The chemical problem at this site is how to cover a spread of exposed hydrophobic side chains, many of them on β-strands, while also suiting the polar and charged groups around them. The target is proteasome assembly chaperone 4 from Hymenoptera, and the binder is an 84-residue minibinder. All structures here are models, and every effect on binding comes from calculation rather than experiment.

Target sequence: MTTDKEEVTKHQLLPCSFKFYDFNFEAGQVRFSCHIIKMEASLYLWAGDFPTGSMNDLTFALLSQYETLPISTRLMGSLADTTSTNFAKRLAKKIGKPVYVSFNIGTDNLSLPAVEKRIFQEFKEHPEILSFD

Starting binder: MEVDKIKISKKQYEEVKKYILKKLKESGKDIIEINLPNGVTMYLSAELGEDDDDSFTIKFENKDTLTALIFTEDEIIIKSYKKN

Folding the sequences together gives this model.
């Protein structure tokens, strides 16, 4: 049980009932971090290369009962940027819960399929992250 | 202001309703704030009607934009506001 300062202050407003997962990954020569906030019936995922900490790309996705494919909508950021959209749709389909995805990874150094593959490999190794029981 | 709507099932609405009401009850507050990476704040709240006209809101805010997802029995209403 750790009490390091870098984690303590984020919980002073409420009793913590969210689960937080933080990872550092490499994919295709790119180092990136992934921050997940698991809420009881939804999941927030932020992924970014560390030096660029301010980006406002945020996509919401869920499985629609009227379609066999996930629906997504941009909550923040440019409509021309599809990086969060594709990942958010895939994640929503996999877990059957609403997802909020924010990708903040530089496009000129990044193979997006490799980053996505690495994140989903982490989910295979830690299936409890995607379990909503 | 931009508005969009997504049809949802009653089951999807009930899951969000139960979740937000549980969190508000546990906190004893009318609104829950969660700081997210990259300067975004998430808010959870409920607007309880007289009988059964409840709605449940998840908002995301940064310095330029506020976007609200308002959950009703049969749809999510998405409202986006530019601050400039």
């Amino acid at each position: 049980m750790t009490t390091d300062k870098e984690e303590v202050t984020k919980h002073q407003l409420l009793p913590c009932s969210f689960k937080f997962y933080d990872f550092n990954f490499e994919a295709g020569q790119v180092r990136f971090s992934c921050h997940i906030i698991k809420m009881e019936a939804s999941l927030y995922l932020w992924a970014g290369d560390f030096p660029t900490g301010s980006m406002n790309d945020l996509t919401f996705a869920l499985l629609s009962q009227y379609e066999t494919l996930p629906i997504s909508t941009r909550l923040m950021g440019s409509l021309a940027d599809t990086t969060s959209t594709n990942f958010a749709k895939r994640l929503a389909k996999k877990i059957g819960k609403p997802v909020y995805v924010s990708f903040n990874i530089g496009t000129d150094n990044l193979s997006l399929p490799a980053v996505e593959k690495r994140i989903f490999q982490e989910f295979k190794e830690h299936p409890e992250i995607l379990s909503f029981d | 202001m931009e508005v969009d709507k997504i049809k949802i099932s009653k089951k999807q609405y009930e899951e969000v309703k139960k979740y937000i009401l549980k969190k508000l009850k546990e906190s004893g507050k009318d609104i829950i704030e969660i700081n997210l990476p990259n300067g975004v704040t998430m808010y959870l709240s409920a607007e309880l009607g007289e009988d059964d006209d409840d709605s449940f809101t998840i908002k995301f805010e940064n310095k330029d934009t506020l976007t609200a997802l308002i959950f009703t029995e049969d749809e999510i209403i998405i409202k986006s506001y530019k601050k400039n």

Each candidate is made from the best design so far and compared with it.

With I34L, predicted affinity rises sharply. In the binder's second strand, isoleucine rests against the target's F18, whereas leucine keeps that contact and also reaches the target's F20 and I37. Moving the branch one carbon away from the backbone probably lets the side chain settle further into this hydrophobic patch. A hydrogen bond from binder S9 to target Q65 is lost, but the edit is carried forward.

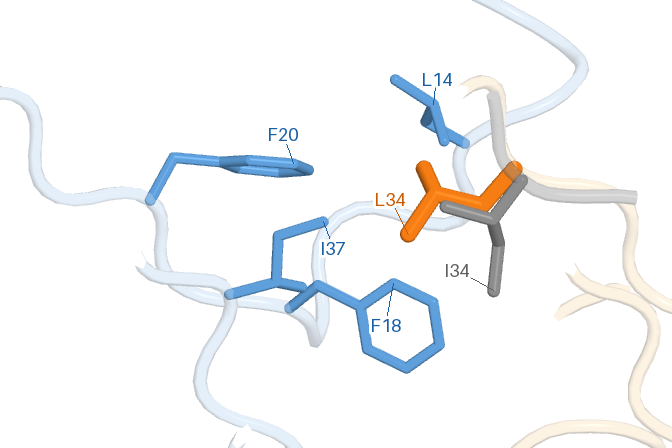
I34L beside target residues L14, F18, F20 and I37, with the old side chain in gray, the new one in orange and the target's residues in blue. Dashes in these pictures mark polar contacts in a single prediction; a bond that most other predictions lack is treated as absent in the text.

L69M is predicted to be very harmful. This position in the binder's fifth strand lies against the target's F60, L75 and Y100, and methionine touches the same residues, so the contacts do not explain the loss. A longer, more flexible chain may fit the space less well. Leucine stays.

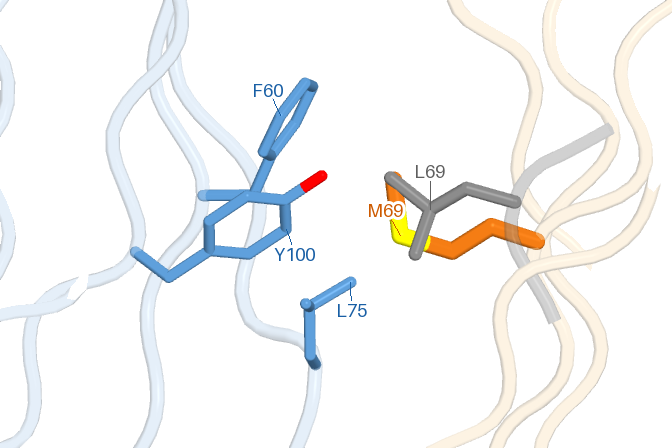
L69M with the target's F60, L75 and Y100.

For E15D, predicted affinity falls steeply. The glutamate, in the binder's first helix, forms a salt bridge with the target's K97. Aspartate has the same charge but is shorter by a methylene and less suited to a helix, so either reach or helix stability could be at fault. The model cannot place this candidate reliably, which leaves both ideas untested, and the edit is dropped.

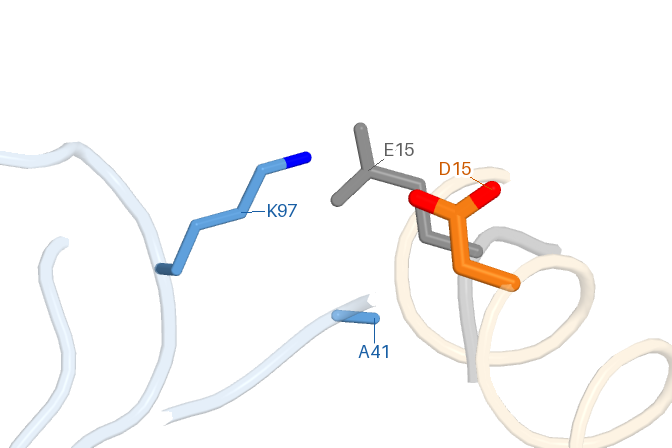
E15D near the target's A41 and K97.

The pair L36R+L69R is predicted to be strongly harmful. Binder L36, in the second strand, leans on the target's Y44, while binder L69 meets the target's F60, L75 and Y100. No trustworthy bound arrangement emerges with the arginines. Putting long, charged side chains against these surfaces is plausibly costly, but the blame cannot be divided between them. Neither is kept.

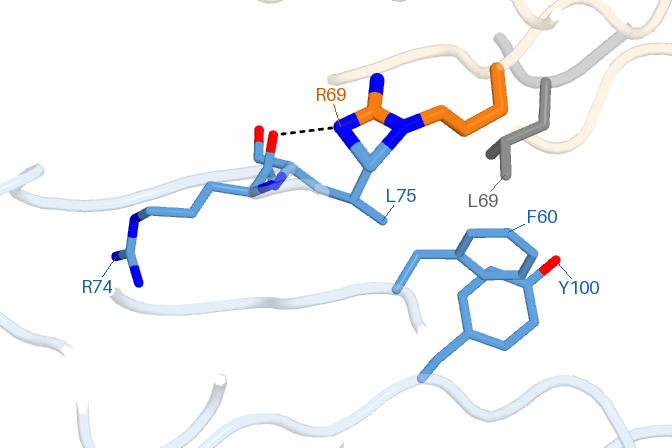
L69R among the target's F60, R74, L75 and Y100.

Y19F is predicted to be helpful. Both rings, projecting from the binder's first helix, lie against the target's F18, M39 and E40. Removing the hydroxyl may spare the cost of partly burying a polar group. Elsewhere, hydrogen bonds appear from binder E26 to target S17 and from binder N38 to target W46, while binder I6 loses touch with target T73, so the gain need not be entirely local. Y19F joins I34L in the best design so far.

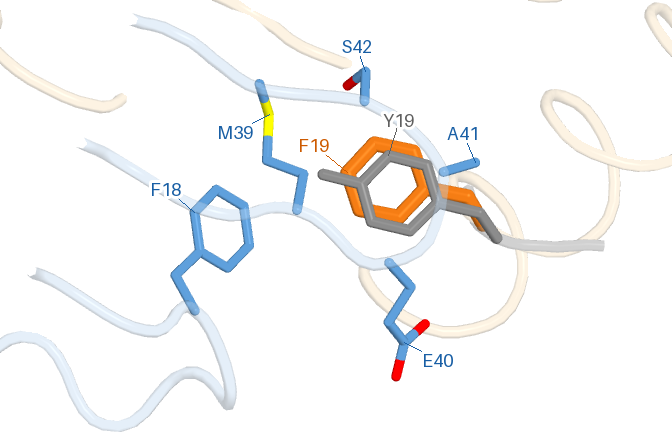
Y19F with the target's F18, M39, E40, A41 and S42.

D4K leaves predicted affinity about where it was. The aspartate in the binder's first strand only grazes the target's T73, and lysine makes a hydrogen bond to it. Binder N38 also gains one to the backbone of target G53. Such bonds may do little more than replace bonds to water. The edit is not adopted.

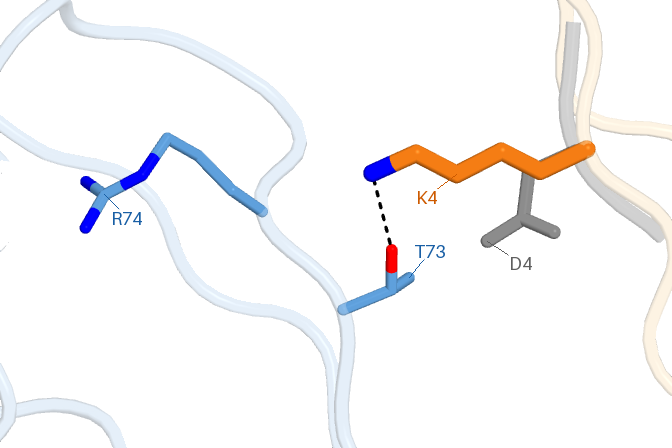
D4K next to the target's T73 and R74.

Together, K7P+N38G are predicted to be harmless. In the binder's first strand, proline touches the target's Q65 as lysine did. Binder N38, in a loop, contacts and hydrogen-bonds to the target's W46 and also bonds to the backbone of target M55. Glycine gives up W46 but bonds to M55 through its own backbone, and nearby binder V40 picks up a contact with M55. The asparagine seems dispensable, although the edits could offset each other. Neither is retained.

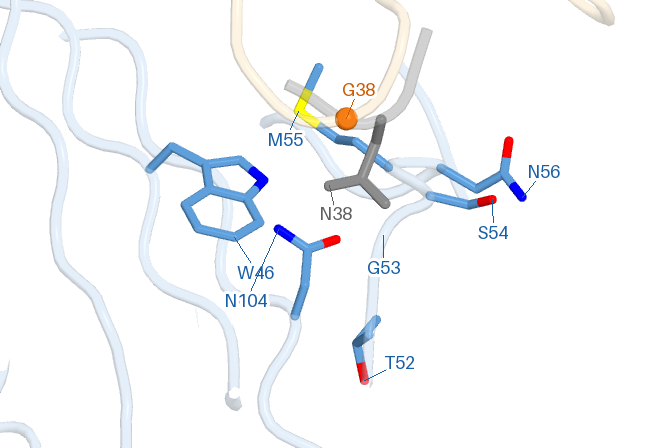
N38G with the target's W46, N104 and the stretch from T52 to N56.

Predicted affinity falls a long way with F60V. The binder's F60, in its fourth strand, spans the target's L58, L75 and Y100. Valine suits a strand but is much smaller, and would probably leave much of that surface uncovered. This is an inference, since the candidate has no dependable modelled position on the target. Phenylalanine stays.

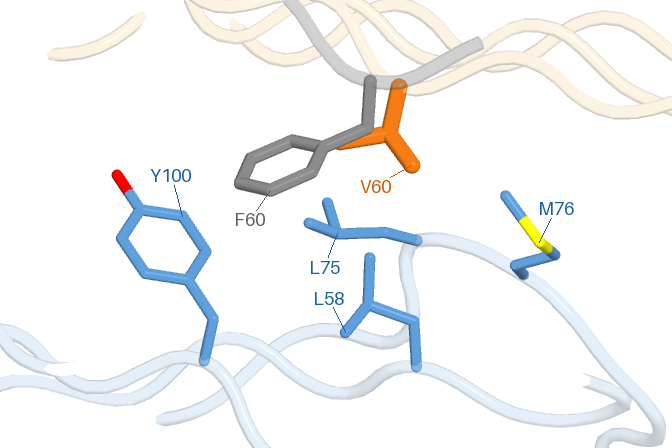
Binder edit F60V facing the target's L58, L75, M76 and Y100.

N38H makes no appreciable difference to predicted affinity. Histidine trades the asparagine's hydrogen bonds to target W46 and M55 for packing against the target's W46, F50, P51, G53 and S54. Along with the glycine candidate, this suggests that the binder's loop can meet this region in several roughly equivalent ways. The best design so far keeps N38.

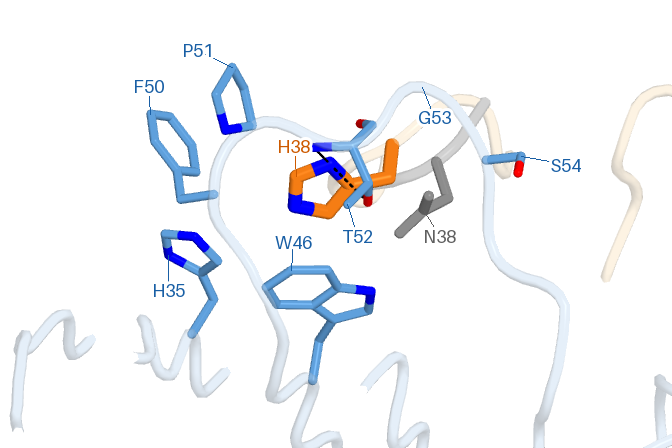
N38H beside target residues H35, W46 and F50 through S54.

When I6V+L36D are made together, predicted affinity falls sharply. Binder I6, in the first strand, contacts the target's F60, L62 and I71, and binder L36 contacts the target's Y44. Valine shortens the first side chain, while aspartate sets a negative charge beside an aromatic ring. The charge looks like the greater disruption, but the bound structure is too uncertain to check and neither edit is tested alone. Both are discarded.

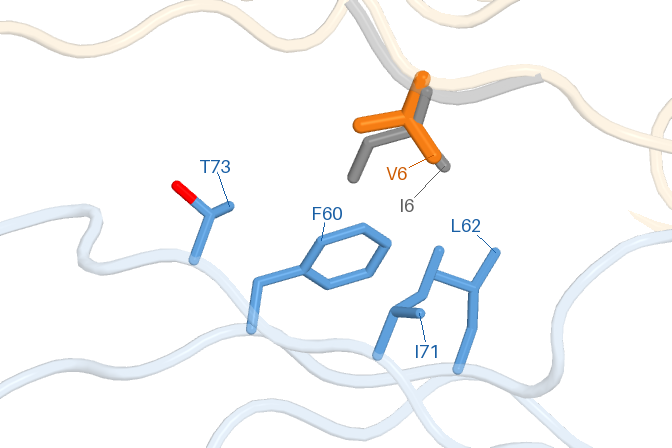
I6V, with the variant laid onto the earlier design's pose, near the target's F60, L62, I71 and T73.

The combination K23A+S80T is predicted to be helpful. In the binder's first helix, K23 hydrogen-bonds to the target's S17 and touches its F18. Alanine loses the bond but sits against both P15 and F18 of the target. In the sixth strand, S80 just brushes the target's L75, and threonine makes no lasting contact. A salt bridge also appears between binder K11 and target E67, and binder F19 reaches target S42. Alanine favors helices and threonine favors strands, so a steadier fold could contribute, but neither edit can be credited separately. Both are carried forward.

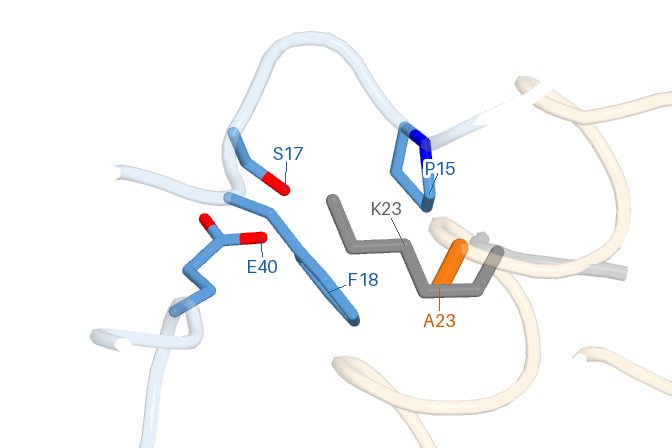
K23A with the target's P15, S17, F18 and E40.

L69N is predicted to be harmless. Asparagine keeps the contacts with the target's F60 and Y100, loses its L75, and adds a hydrogen bond to Y100. Elsewhere, binder T67 loses its bond to the target's L75 backbone, while binder N38 gains one to target N104. Asparagine is close to leucine in length and branching, unlike methionine and arginine, so shape may matter more here than hydrophobicity. With no predicted gain, leucine remains.

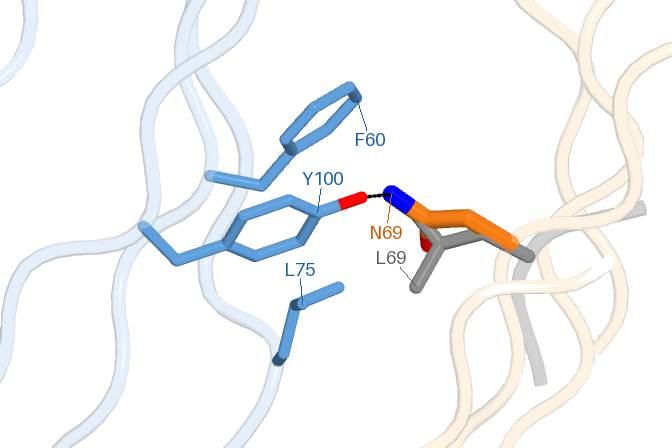
L69N against the target's F60, L75 and Y100.

With K29A, predicted affinity is essentially unchanged. Neither lysine nor alanine at this binder loop position stays in contact with the target, so there is little at the interface to gain or lose. The edit is left out.

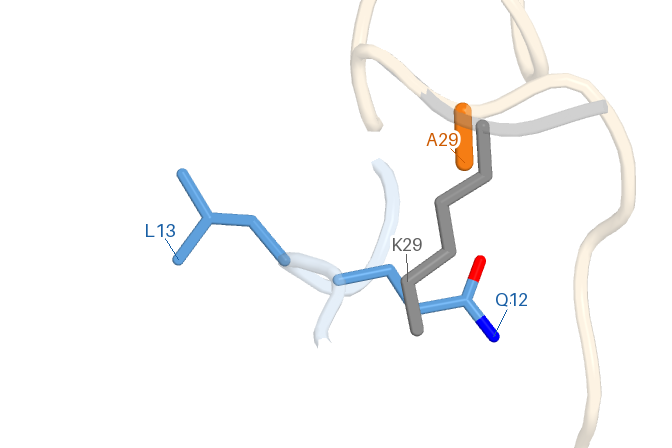
K29A and the target's Q12 and L13.

A23V+F60L is predicted to be harmful. Valine at binder position 23 touches the target's P15 and F18, as alanine does. At binder position 60, leucine holds on to the target's L58 and Y100 but loses L75 and M76. The salt bridge from binder K11 to target E67 and the hydrogen bond from binder N38 to target W46 also disappear. Reduced coverage would agree with the F60V result, though valine's poor fit in helices could contribute too. The pair is set aside.

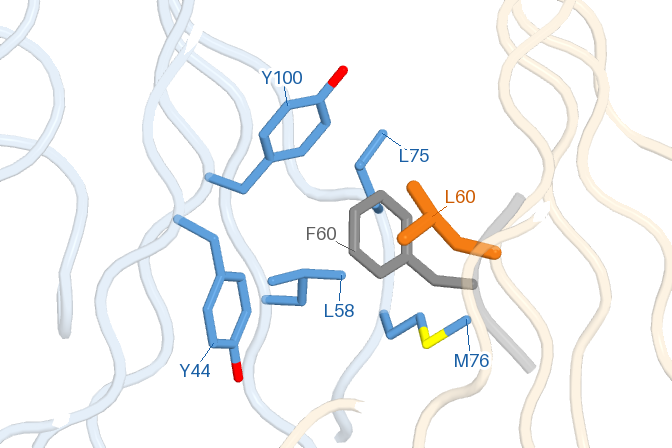
Binder edit F60L with the target's Y44, L58, L75, M76 and Y100.

Predicted affinity holds steady with I6M. In the best design so far, binder I6 touches the target's F60 and L62, and methionine extends this to I71, S72 and T73. The wider reach may be offset by the cost of ordering a flexible chain, or by the lost contact between binder F19 and target S42. Isoleucine is kept.

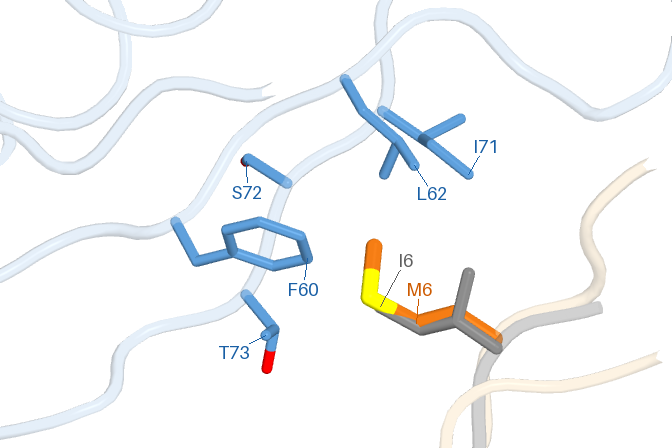
I6M alongside the target's F60, L62, I71, S72 and T73.

For L36M, predicted affinity falls. Methionine keeps leucine's contact with the target's Y44 and adds its I37, but the neighbors shift: binder P37 leaves target Y44 for H35, and binder N38 loses its hydrogen bond to target W46. Leucine may be the better shape for seating this stretch of the binder, which would also fit the candidates carrying arginine or aspartate here. The edit is not kept.

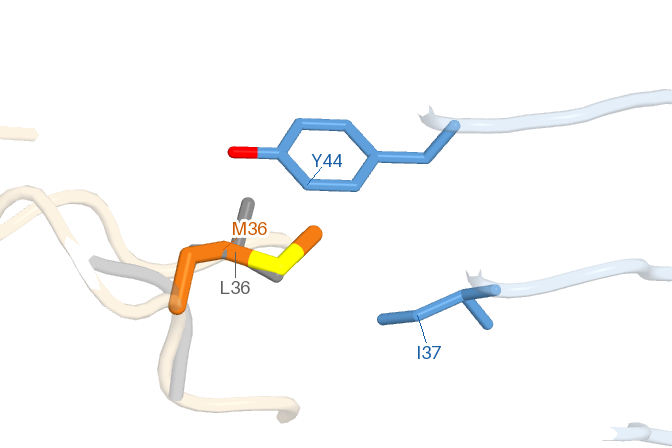
L36M beside the target's I37 and Y44.

The candidate I58V+T65Y is predicted to be harmless. In the binder's fourth strand, valine makes firmer contact with the target's Y100 than isoleucine did, and in the fifth, tyrosine makes less contact with the target's M76 than threonine did, despite its size. Binder F60 also reaches target Y44. These small shifts may cancel or may each matter little, and neither edit is adopted.

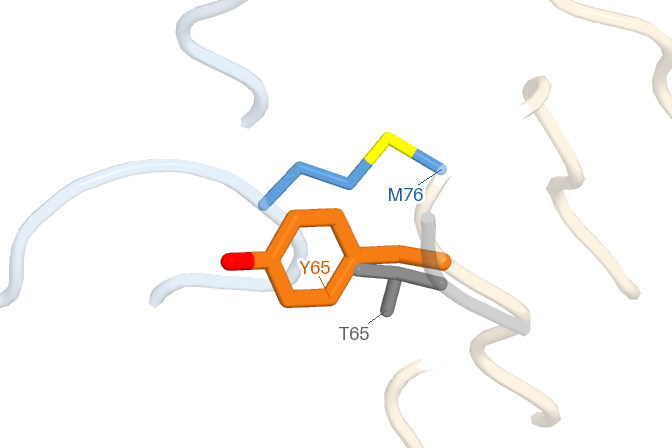
T65Y near the target's M76.

The best design overall carries I34L+Y19F+K23A+S80T. Its predicted affinity is far above that of the starting binder, and its interface is modelled with confidence.

Final binder: MEVDKIKISKKQYEEVKKFILKALKESGKDIIELNLPNGVTMYLSAELGEDDDDSFTIKFENKDTLTALIFTEDEIIIKTYKKN

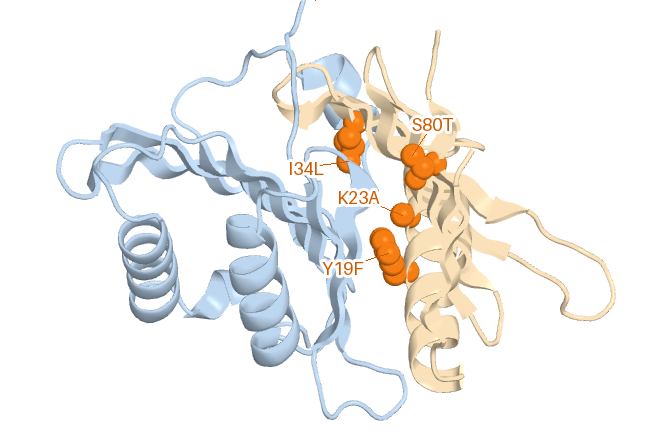
The whole final complex, with the target in pale blue, the binder in pale orange and the side chains that differ from the start as orange spheres.

For this target, the predictions favor well-fitted nonpolar side chains on two main patches. Around the target's F18, I37 and M39, they favor leucine at binder position 34 and phenylalanine at 19. Alanine at 23 also suits this area, though its predicted benefit is seen only together with threonine at 80. Across the target's L58, F60, L75 and Y100, they favor a large aromatic ring at binder position 60 and a side chain of leucine's shape at 69, where asparagine is tolerated. Leucine is also preferred at binder position 36, against the target's Y44.

Among the polar contacts, the predictions favor glutamate at binder position 15, opposite the target's K97. The final model also pairs binder K11 with target E67 and binder K22 with target E40, though neither is tested directly. Binder positions 4, 29 and 38 appear forgiving, and position 6 accepts isoleucine or methionine.

The changes to avoid, by these predictions, are shrinking binder F60, shortening E15, and putting methionine at 36 or 69. Charges at 36 and 69 look risky too, although that evidence comes from paired edits. Extra contacts alone are a poor guide here, since several candidates gain them with no rise in predicted affinity.